# Editing a minibinder against a bacterial Hpt domain

The target is an Hpt domain-containing protein from a Gemmatimonadaceae bacterium, and the starting design is a 78-residue minibinder. All structures and binding changes here are a computer model's predictions, not laboratory observations.

Target sequence: MTDSQNAEPGDSAEQSATDDAALGRLRRFGGGKLLDEMIGLFVSTAPDRIQAARTGVDTANVAAAEMALHSLKSSSAQLGAMQMQRLSERGEQLARSGTLDGVDRIVADLEEEFARVQTWLGRSRTVEAK

Starting design: MLTAKEEFIKEVREFYRAAGLPDFDTSQYEEMYDDLLAAARGEAKFDLDKFPKLMKEPDFKAIFGLGVEMAEREVENE

Structure prediction before any mutation:
Amino acid sequence: MTDSQNAEPGDSAEQSATDDAALGRLRRFGGGKLLDEMIGLFVSTAPDRIQAARTGVDTANVAAAEMALHSLKSSSAQLGAMQMQRLSERGEQLARSGTLDGVDRIVADLEEEFARVQTWLGRSRTVEAK
Amino acid sequence: MLTAKEEFIKEVREFYRAAGLPDFDTSQYEEMYDDLLAAARGEAKFDLDKFPKLMKEPDFKAIFGLGVEMAEREVENE
């Protein structure tokens, strides 16, 4: 009777692609100035990290792909880009296990999600009134 | 057993080892972590302008994010 222990699937929970609470954390650490600086740095450098992951896939360089995806995972989480965080984590886990199978698709999905994140960050930006 | 700051610096070294720089001087990241911890405690506002060279590093955003997370966790555990 081992197969009947899981009577309800718990996998229907909603997963938000973005999380405003992460932006609030940055504002708490260093105000609107820190928030705007970190948004600008993310937007200006995330394409380089995505390209580094793609280059790692294209050249079969597992270590390079892993590190680029690890970088994207952490920086995405900091800003609340949670779907980018999840994609990056999935790709990092694959690379860490020694395979790049499926990581090409993850990189393509990261490119698409980054466009959505830029729109969200543009709407969410706060400039302190002076 | 590593402290949160030592764990943070271990992660920094991993980024630089992968970049071919295993002997990178981590002292600015150590100072940055101390400032992040002070900000997490509400003792000061974090000021990126103190770390202009770090801001130019290719993995800075990821390293900074880890630092924020680890500093918050350290405060939660006090």
């Amino acid at each position: 009777m081992t197969d009947s222990q899981n009577a309800e699937p718990g996998d229907s929970a909603e997963q938000s692609a973005t999380d405003d609470a992460a932006l609030g954390r940055l504002r708490r650490f260093g105000g609107g100035k820190l928030l705007d600086e970190m948004i600008g740095l993310f937007v200006s450098t995330a394409p380089d990290r995505i390209q580094a992951a793609r280059t790692g896939v294209d050249t079969a360089n597992v270590a390079a792909a892993e590190m680029a995806l690890h970088s994207l995972k952490s920086s995405s989480a900091q800003l609340g880009a949670m779907q980018m965080q999840r994609l990056s984590e999935r790709g990092e886990q694959l690379a860490r296990s020694g395979t790049l199978d499926g990581v090409d698709r993850i990189v393509a999905d990261l490119e698409e999600e980054f466009a959505r994140v830029q729109t969200w960050l543009g709407r969410s930006r706060t400039v302190e009134a002076k | 057993m590593l402290t949160a700051k030592e764990e943070f610096i271990k992660e920094v070294r991993e980024f630089y080892r992968a970049a071919g720089l295993p002997d990178f001087d981590t002292s600015q990241y150590e100072e940055m972590y101390d400032d992040l911890l002070a900000a997490a405690r509400g003792e000061a506002k974090f000021d990126l302008d103190k770390f202009p060279k770090l801001m130019k590093e290719p993995d800075f955003k990821a390293i900074f994010g880890l630092g924020v997370e680890m500093a918050e966790r350290e405060v939660e555990n006090e």

The binder lies across a mostly helical surface. Its helix 4 sets F60, K61 and F64 against a hydrophobic patch formed by the target's L34, M38, L41 and F42. Binder helix 2 and the far end of helix 4 surround target F29, while the loop after helix 2 runs along target R28 to E37. Binder helix 1 reaches target M67, H70 and S71.

Each round edits the template, meaning the best design so far. Edits always refer to binder positions.

## Round 1: D49→E, D59→N, A62→Q and E72→Q

In the template, binder D49 pairs with target K33 but lies near the like-charged E37. D59 forms a salt bridge with target R49 and a hydrogen bond to S71, which A62 also touches. E72 rests on target R25 and F29 and pairs with R25 and R28.

Predicted binding falls far below the template's, and the model cannot place the variant with confidence. Neutralizing acids that face arginines is a plausible cause, but no single edit can be blamed.

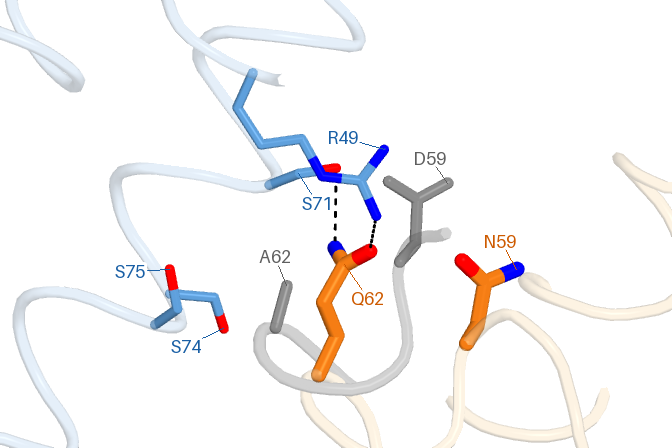
Binder edits A62→Q and D59→N near target R49, S71, S74 and S75, with old side chains gray, new ones orange and target residues blue. Each close-up shows one of several predicted models, with close polar atoms joined by dashes; some don't hold up in repeat predictions, and the text doesn't count them.

## Round 2: F46→W

Binder F46 lies in the loop after helix 2, with its ring against target L34 and its backbone hydrogen-bonded to that of target F29.

The variant loses a great deal of predicted affinity and has no reliable bound structure. Tryptophan is also aromatic, but its larger ring may not fit without displacing the loop and its backbone bond.

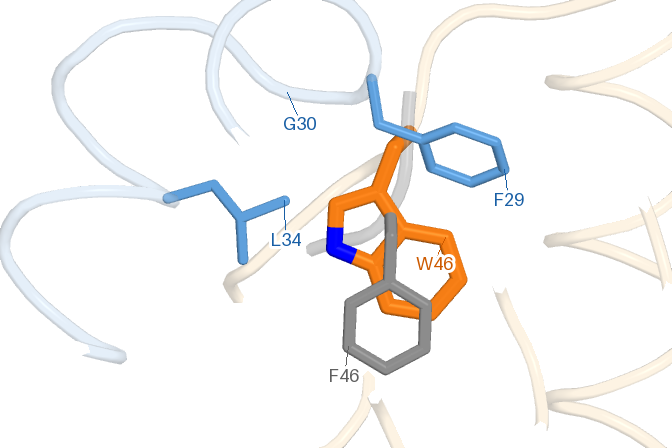
Binder F46→W beside target F29, G30 and L34.

## Round 3: E72→K

Binder E72, on helix 4, lays its carbon chain against target R25 and F29 and offers its carboxylate to R25 and R28.

With lysine here, the binder is predicted to bind far worse, and its placement becomes uncertain. The likely reason is the loss of the acid, perhaps compounded by a positive charge facing the arginines.

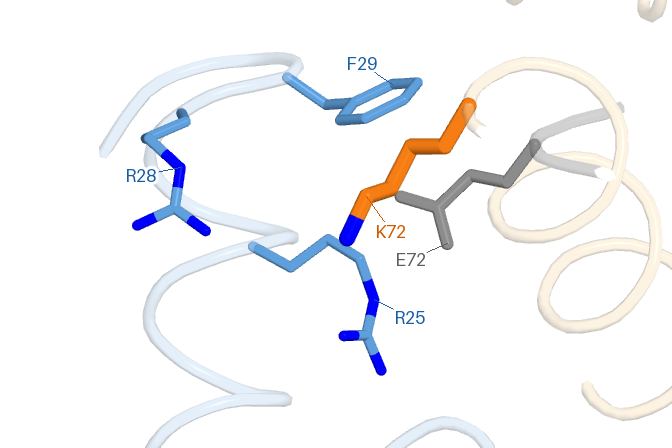
Binder E72→K with target R25, R28 and F29.

## Round 4: A18→N, F46→L, D59→E and E72→G

Binder A18, on helix 1, touches target M67, and F46 meets target F29 and L34. D59 engages target R49 and S71, while E72 engages R25, R28 and F29.

Relative to the template, this combination is expected to bind much worse, and no dependable pose emerges. Glycine removes the acid at 72 and tends to destabilize helices, which could be enough, though the other edits may contribute.

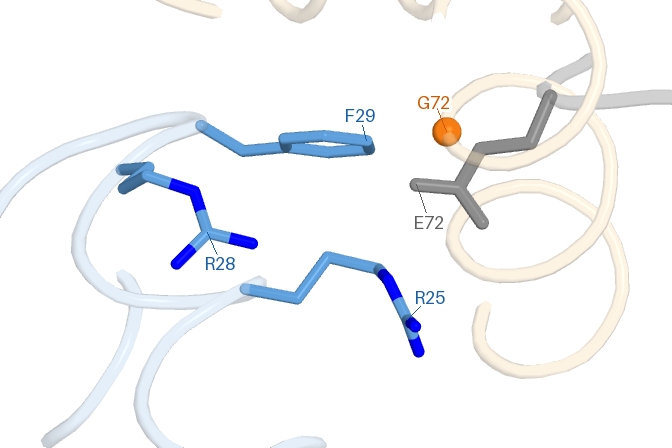
Binder E72→G next to target R25, R28 and F29.

## Round 5: E72→Y

This edit offers an aromatic ring where binder E72 touches target F29 and pairs with R25 and R28.

Computed binding drops steeply against the template, with no trustworthy arrangement of the complex. Tyrosine can stack on both phenylalanine and arginine, but that apparently does not substitute for a negative charge here.

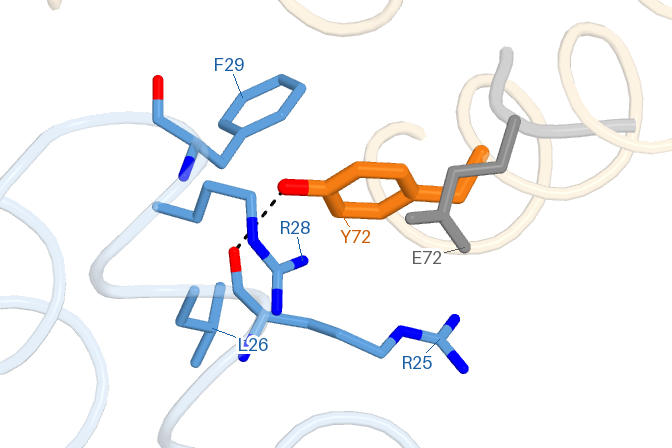
Binder E72→Y among target R25, L26, R28 and F29.

## Round 6: L36→V, L48→Y, F64→I and L66→A

Binder L36, on helix 2, touches target F29, and loop residue L48 touches target L34 and E37. On helix 4, F64 covers target L34 and M38, while L66 has no consistent partner.

The variant's modelled affinity is far lower, and it cannot be docked confidently. Shrinking positions 36 and 64 while enlarging 48 may spoil the hydrophobic fit, but their effects cannot be separated.

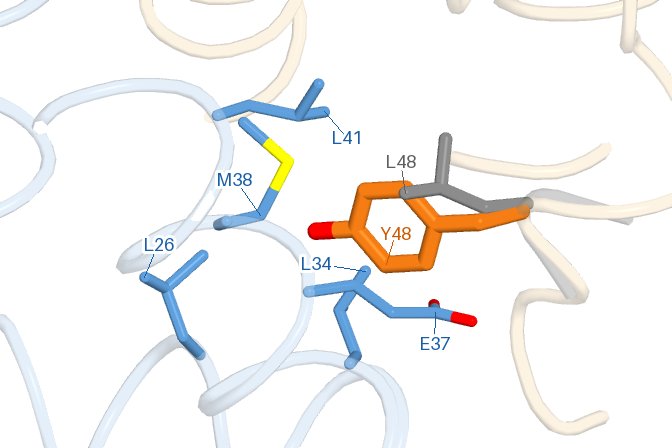
Binder L48→Y, with the variant laid onto the template's pose, near target L26, L34, E37, M38 and L41.

## Round 7: A39→F, A40→S, L48→M and E72→Q

Binder A39 and A40 present small helix 2 side chains to target F29. L48 lies against target L34 and E37, and E72 pairs with target R25 and R28.

Together, these edits leave the binder with much weaker predicted binding and no convincing pose. Glutamine keeps glutamate's shape without its charge, and a ring at 39 may crowd target F29. Either could contribute.

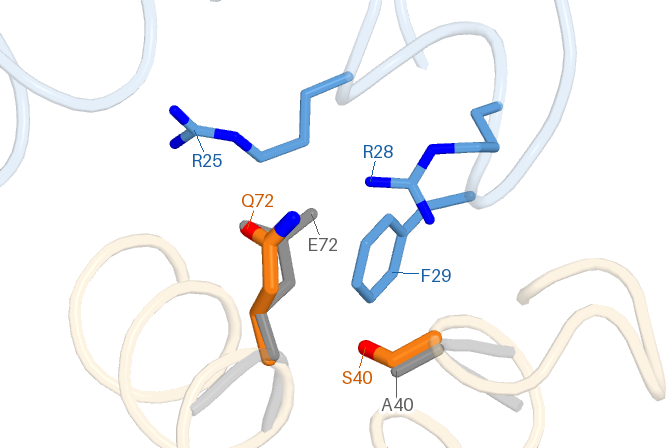
Binder E72→Q and A40→S, with the variant laid onto the template's pose, beside target R25, R28 and F29.

## Round 8: L66→Q

Binder L66 sits on helix 4 but makes no lasting contact with the target.

Relative to the template, the variant is predicted to bind about the same. Q66 finds no partner either, and binder F15 loses its contact with target M67. Position 66 seems to tolerate a polar side chain because it lies outside the close-packed interface.

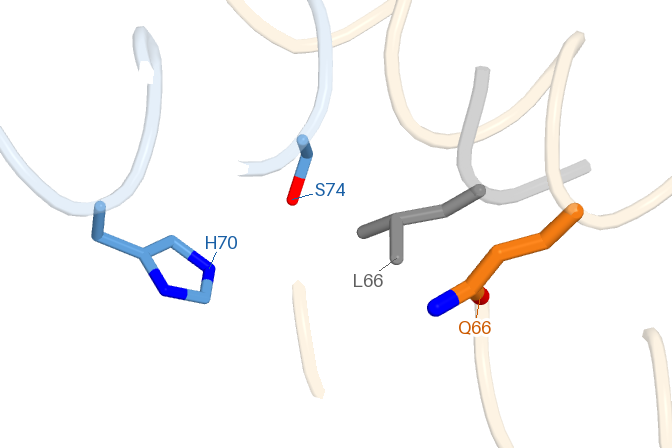
Binder L66→Q with target H70 and S74.

## Round 9: A18→S

Binder A18 extends its methyl group from helix 1 to target M67.

Predicted binding stays level with the template's. S18 no longer holds that contact, and binder F15 also lets go of M67. Since these losses cost nothing apparent, packing on this methionine probably contributes little.

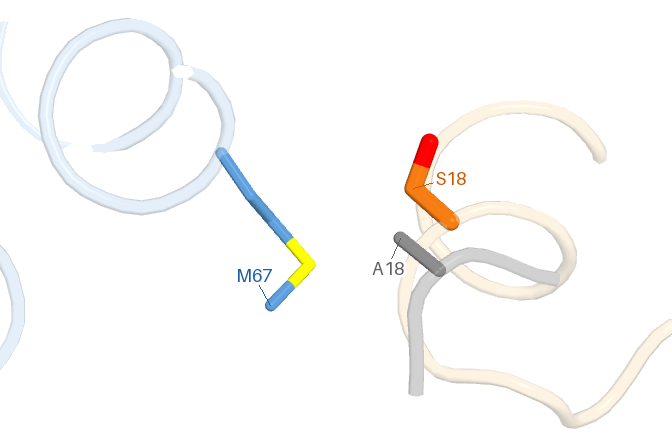
Binder A18→S near target M67.

## Round 10: K61→E

Binder K61, on helix 4, stretches across target M38, L41, F42 and S75 and hydrogen-bonds to target T45.

The variant gains predicted affinity and becomes the template. E61 keeps contact with M38, L41 and S75 and forms a salt bridge with target R49. Binder F64 also reaches target L26, while helix 1 gives up its contacts with target M67 and H70. The gain probably comes from replacing a positive charge near an arginine with a negative one.

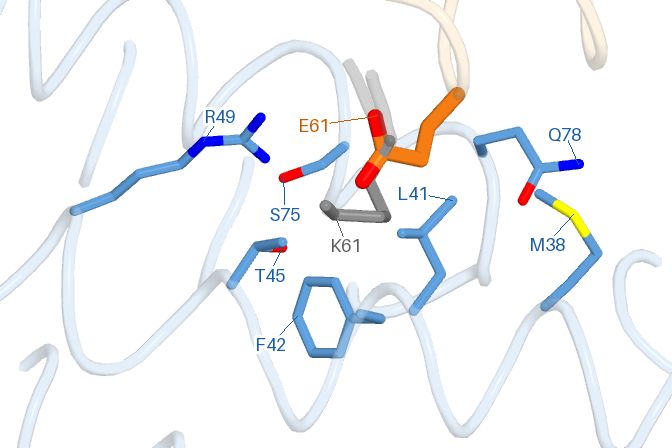
Binder K61→E among target M38, L41, F42, T45, R49, S75 and Q78.

## Round 11: A44→F

Binder A44, in the loop after helix 2, only grazes target F29.

With phenylalanine here, the binder is expected to bind about as well as before, so the template stands. F44 also just brushes F29, while binder E61 loses contact with target M38 and binder F64 with target L26. The added bulk seems to find no surface to cover.

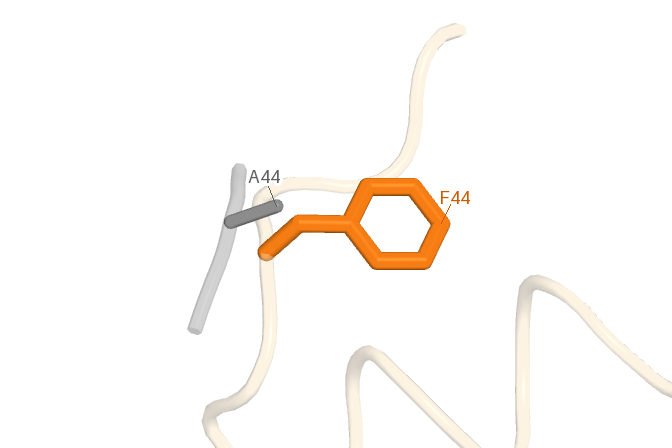
Binder A44→F, with no target residue close enough to be drawn.

## Round 12: L21→N

Binder L21 lies in a loop and has no persistent contact with the target.

Relative to the template, the variant is predicted to bind better, and N21 is carried forward. It does not engage the target either. Elsewhere, the backbone of binder P58 gains a hydrogen bond to target R49, while E61 loses target M38 and F64 loses target L26. Any effect is presumably indirect, and the contacts do not explain it.

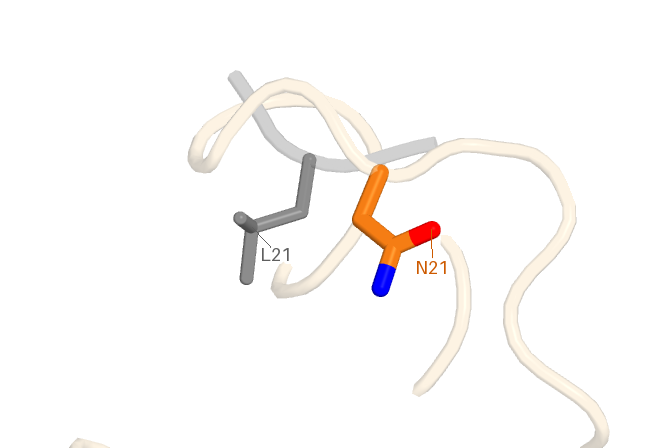
Binder L21→N, with no target residue near enough to appear.

## Round 13: D59→E, A62→V, G65→A and V68→I

In the current template, binder D59 only skims target S71. Along helix 4, A62 scarcely reaches target S74, G65 scarcely reaches target Q78, and V68 rests on target R25 and F29.

Computed binding rises, and all four edits enter the template. E59 forms a salt bridge with target R49 and a hydrogen bond to S71. V62 meets S71 and S74, A65 meets Q78, and I68 keeps valine's partners. Binder E61 now also lies against target T45.

Each edit adds just a carbon or two, which plausibly closes small gaps, and alanine favors a helix more than glycine does. The credit belongs to the set, since D59→E also appears in the much weaker variant of round 4.

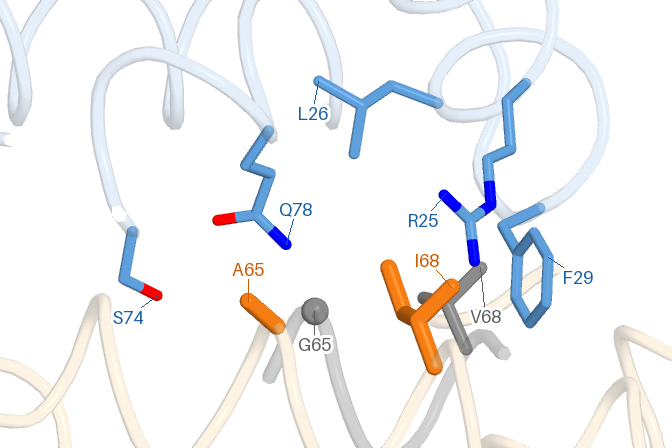
Binder V68→I and G65→A with target R25, L26, F29, S74 and Q78.

## Round 14: A39→V, E59→Y, E61→H and F64→I

Binder A39 touches target F29, and F64 covers target L34 and M38. E59 and E61 both pair with target R49, and they hydrogen-bond to target S71 and T45, respectively.

This variant loses much of its predicted affinity. V39 still touches F29, but Y59 only grazes target M67 and S71, H61 merely rests on M38 and L41, and I64 keeps only M38. The binder loop also loosens, with K45, F46 and D47 losing target G30, L34 and K33, respectively. Leaving R49 without an acid and covering less of L34 are both plausible causes.

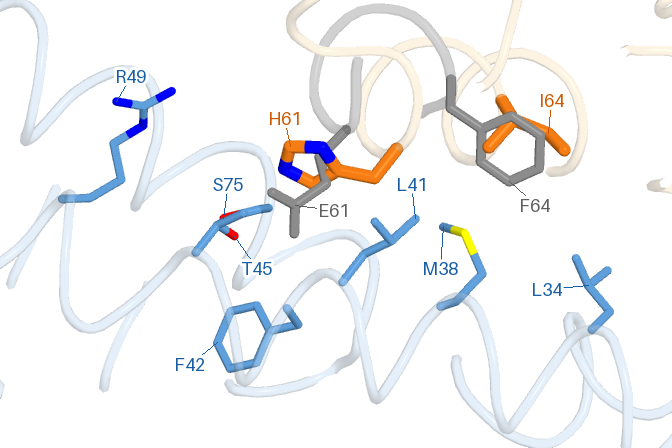
Binder E61→H and F64→I among target L34, M38, L41, F42, T45, R49 and S75.

## Round 15: A65→I

Binder A65 sets its methyl group against target Q78 from helix 4.

With isoleucine, the binder ends up far weaker in the prediction. I65 touches target R25 instead, and binder P58, F60 and V62 lose their contacts with target R49, L41 and S71, respectively. The branched side chain is probably too large and shifts the helix out of its seat.

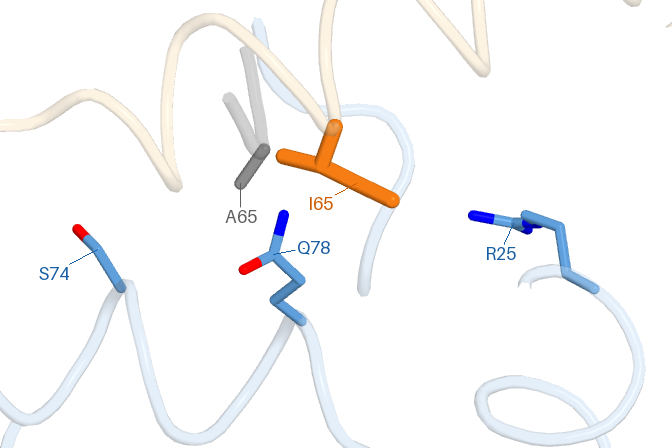
Binder A65→I near target R25, S74 and Q78.

## Round 16: E72→M

Binder E72 still lies against target R25 and F29 and forms salt bridges with R25 and R28.

Relative to the template, methionine is predicted to bind far worse. M72 preserves the packing on R25 and F29 but cannot form the salt bridges, and a new hydrogen bond from binder A40's backbone to target R28 does not compensate. This is the clearest suggestion that position 72 needs charge as well as shape.

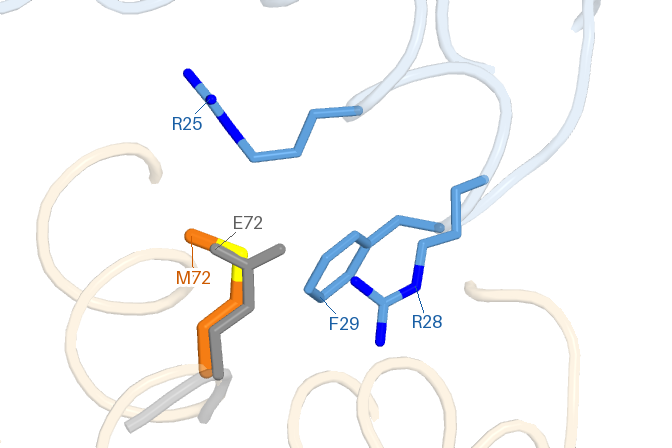
Binder E72→M beside target R25, R28 and F29.

## The resulting design

The best design is the template from round 13, which carries L21→N, D59→E, K61→E, A62→V, G65→A and V68→I. It has a confidently modelled interface and is predicted to bind far better than the start.

Final design: MLTAKEEFIKEVREFYRAAGNPDFDTSQYEEMYDDLLAAARGEAKFDLDKFPKLMKEPEFEVIFALGIEMAEREVENE

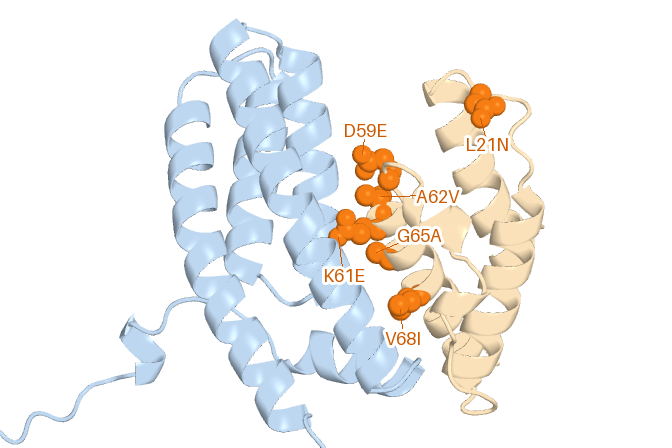
The whole final complex, with the target pale blue, the binder pale orange and side chains that differ from the start as orange spheres.

## What this target wants from a binder

The predictions favor acids facing the target's basic residues. Binder E72 serves target R25 and R28, and every variant that replaces it fares much worse. Target R49 is met by E61, which helps as a single edit, and by E59, whose support comes from a group. Binder D47 and D49 pair with target K33, though neither is tested alone.

Between these charges, the predictions favor closely fitted hydrophobic side chains. Binder F46, L48, F60 and F64 cover the patch around target L34, M38 and L41, while L36, A39, A40 and I68 surround target F29. Valine at 62 and alanine at 65 appear to suit the surface by target S71, S74 and Q78.

The predictions argue against removing the acid at 72, returning lysine to 61, or adding bulk with tryptophan at 46 or isoleucine at 65. The edits tried at binder positions 18, 44 and 66 make little difference, whereas asparagine is favored at 21 despite lying away from the target.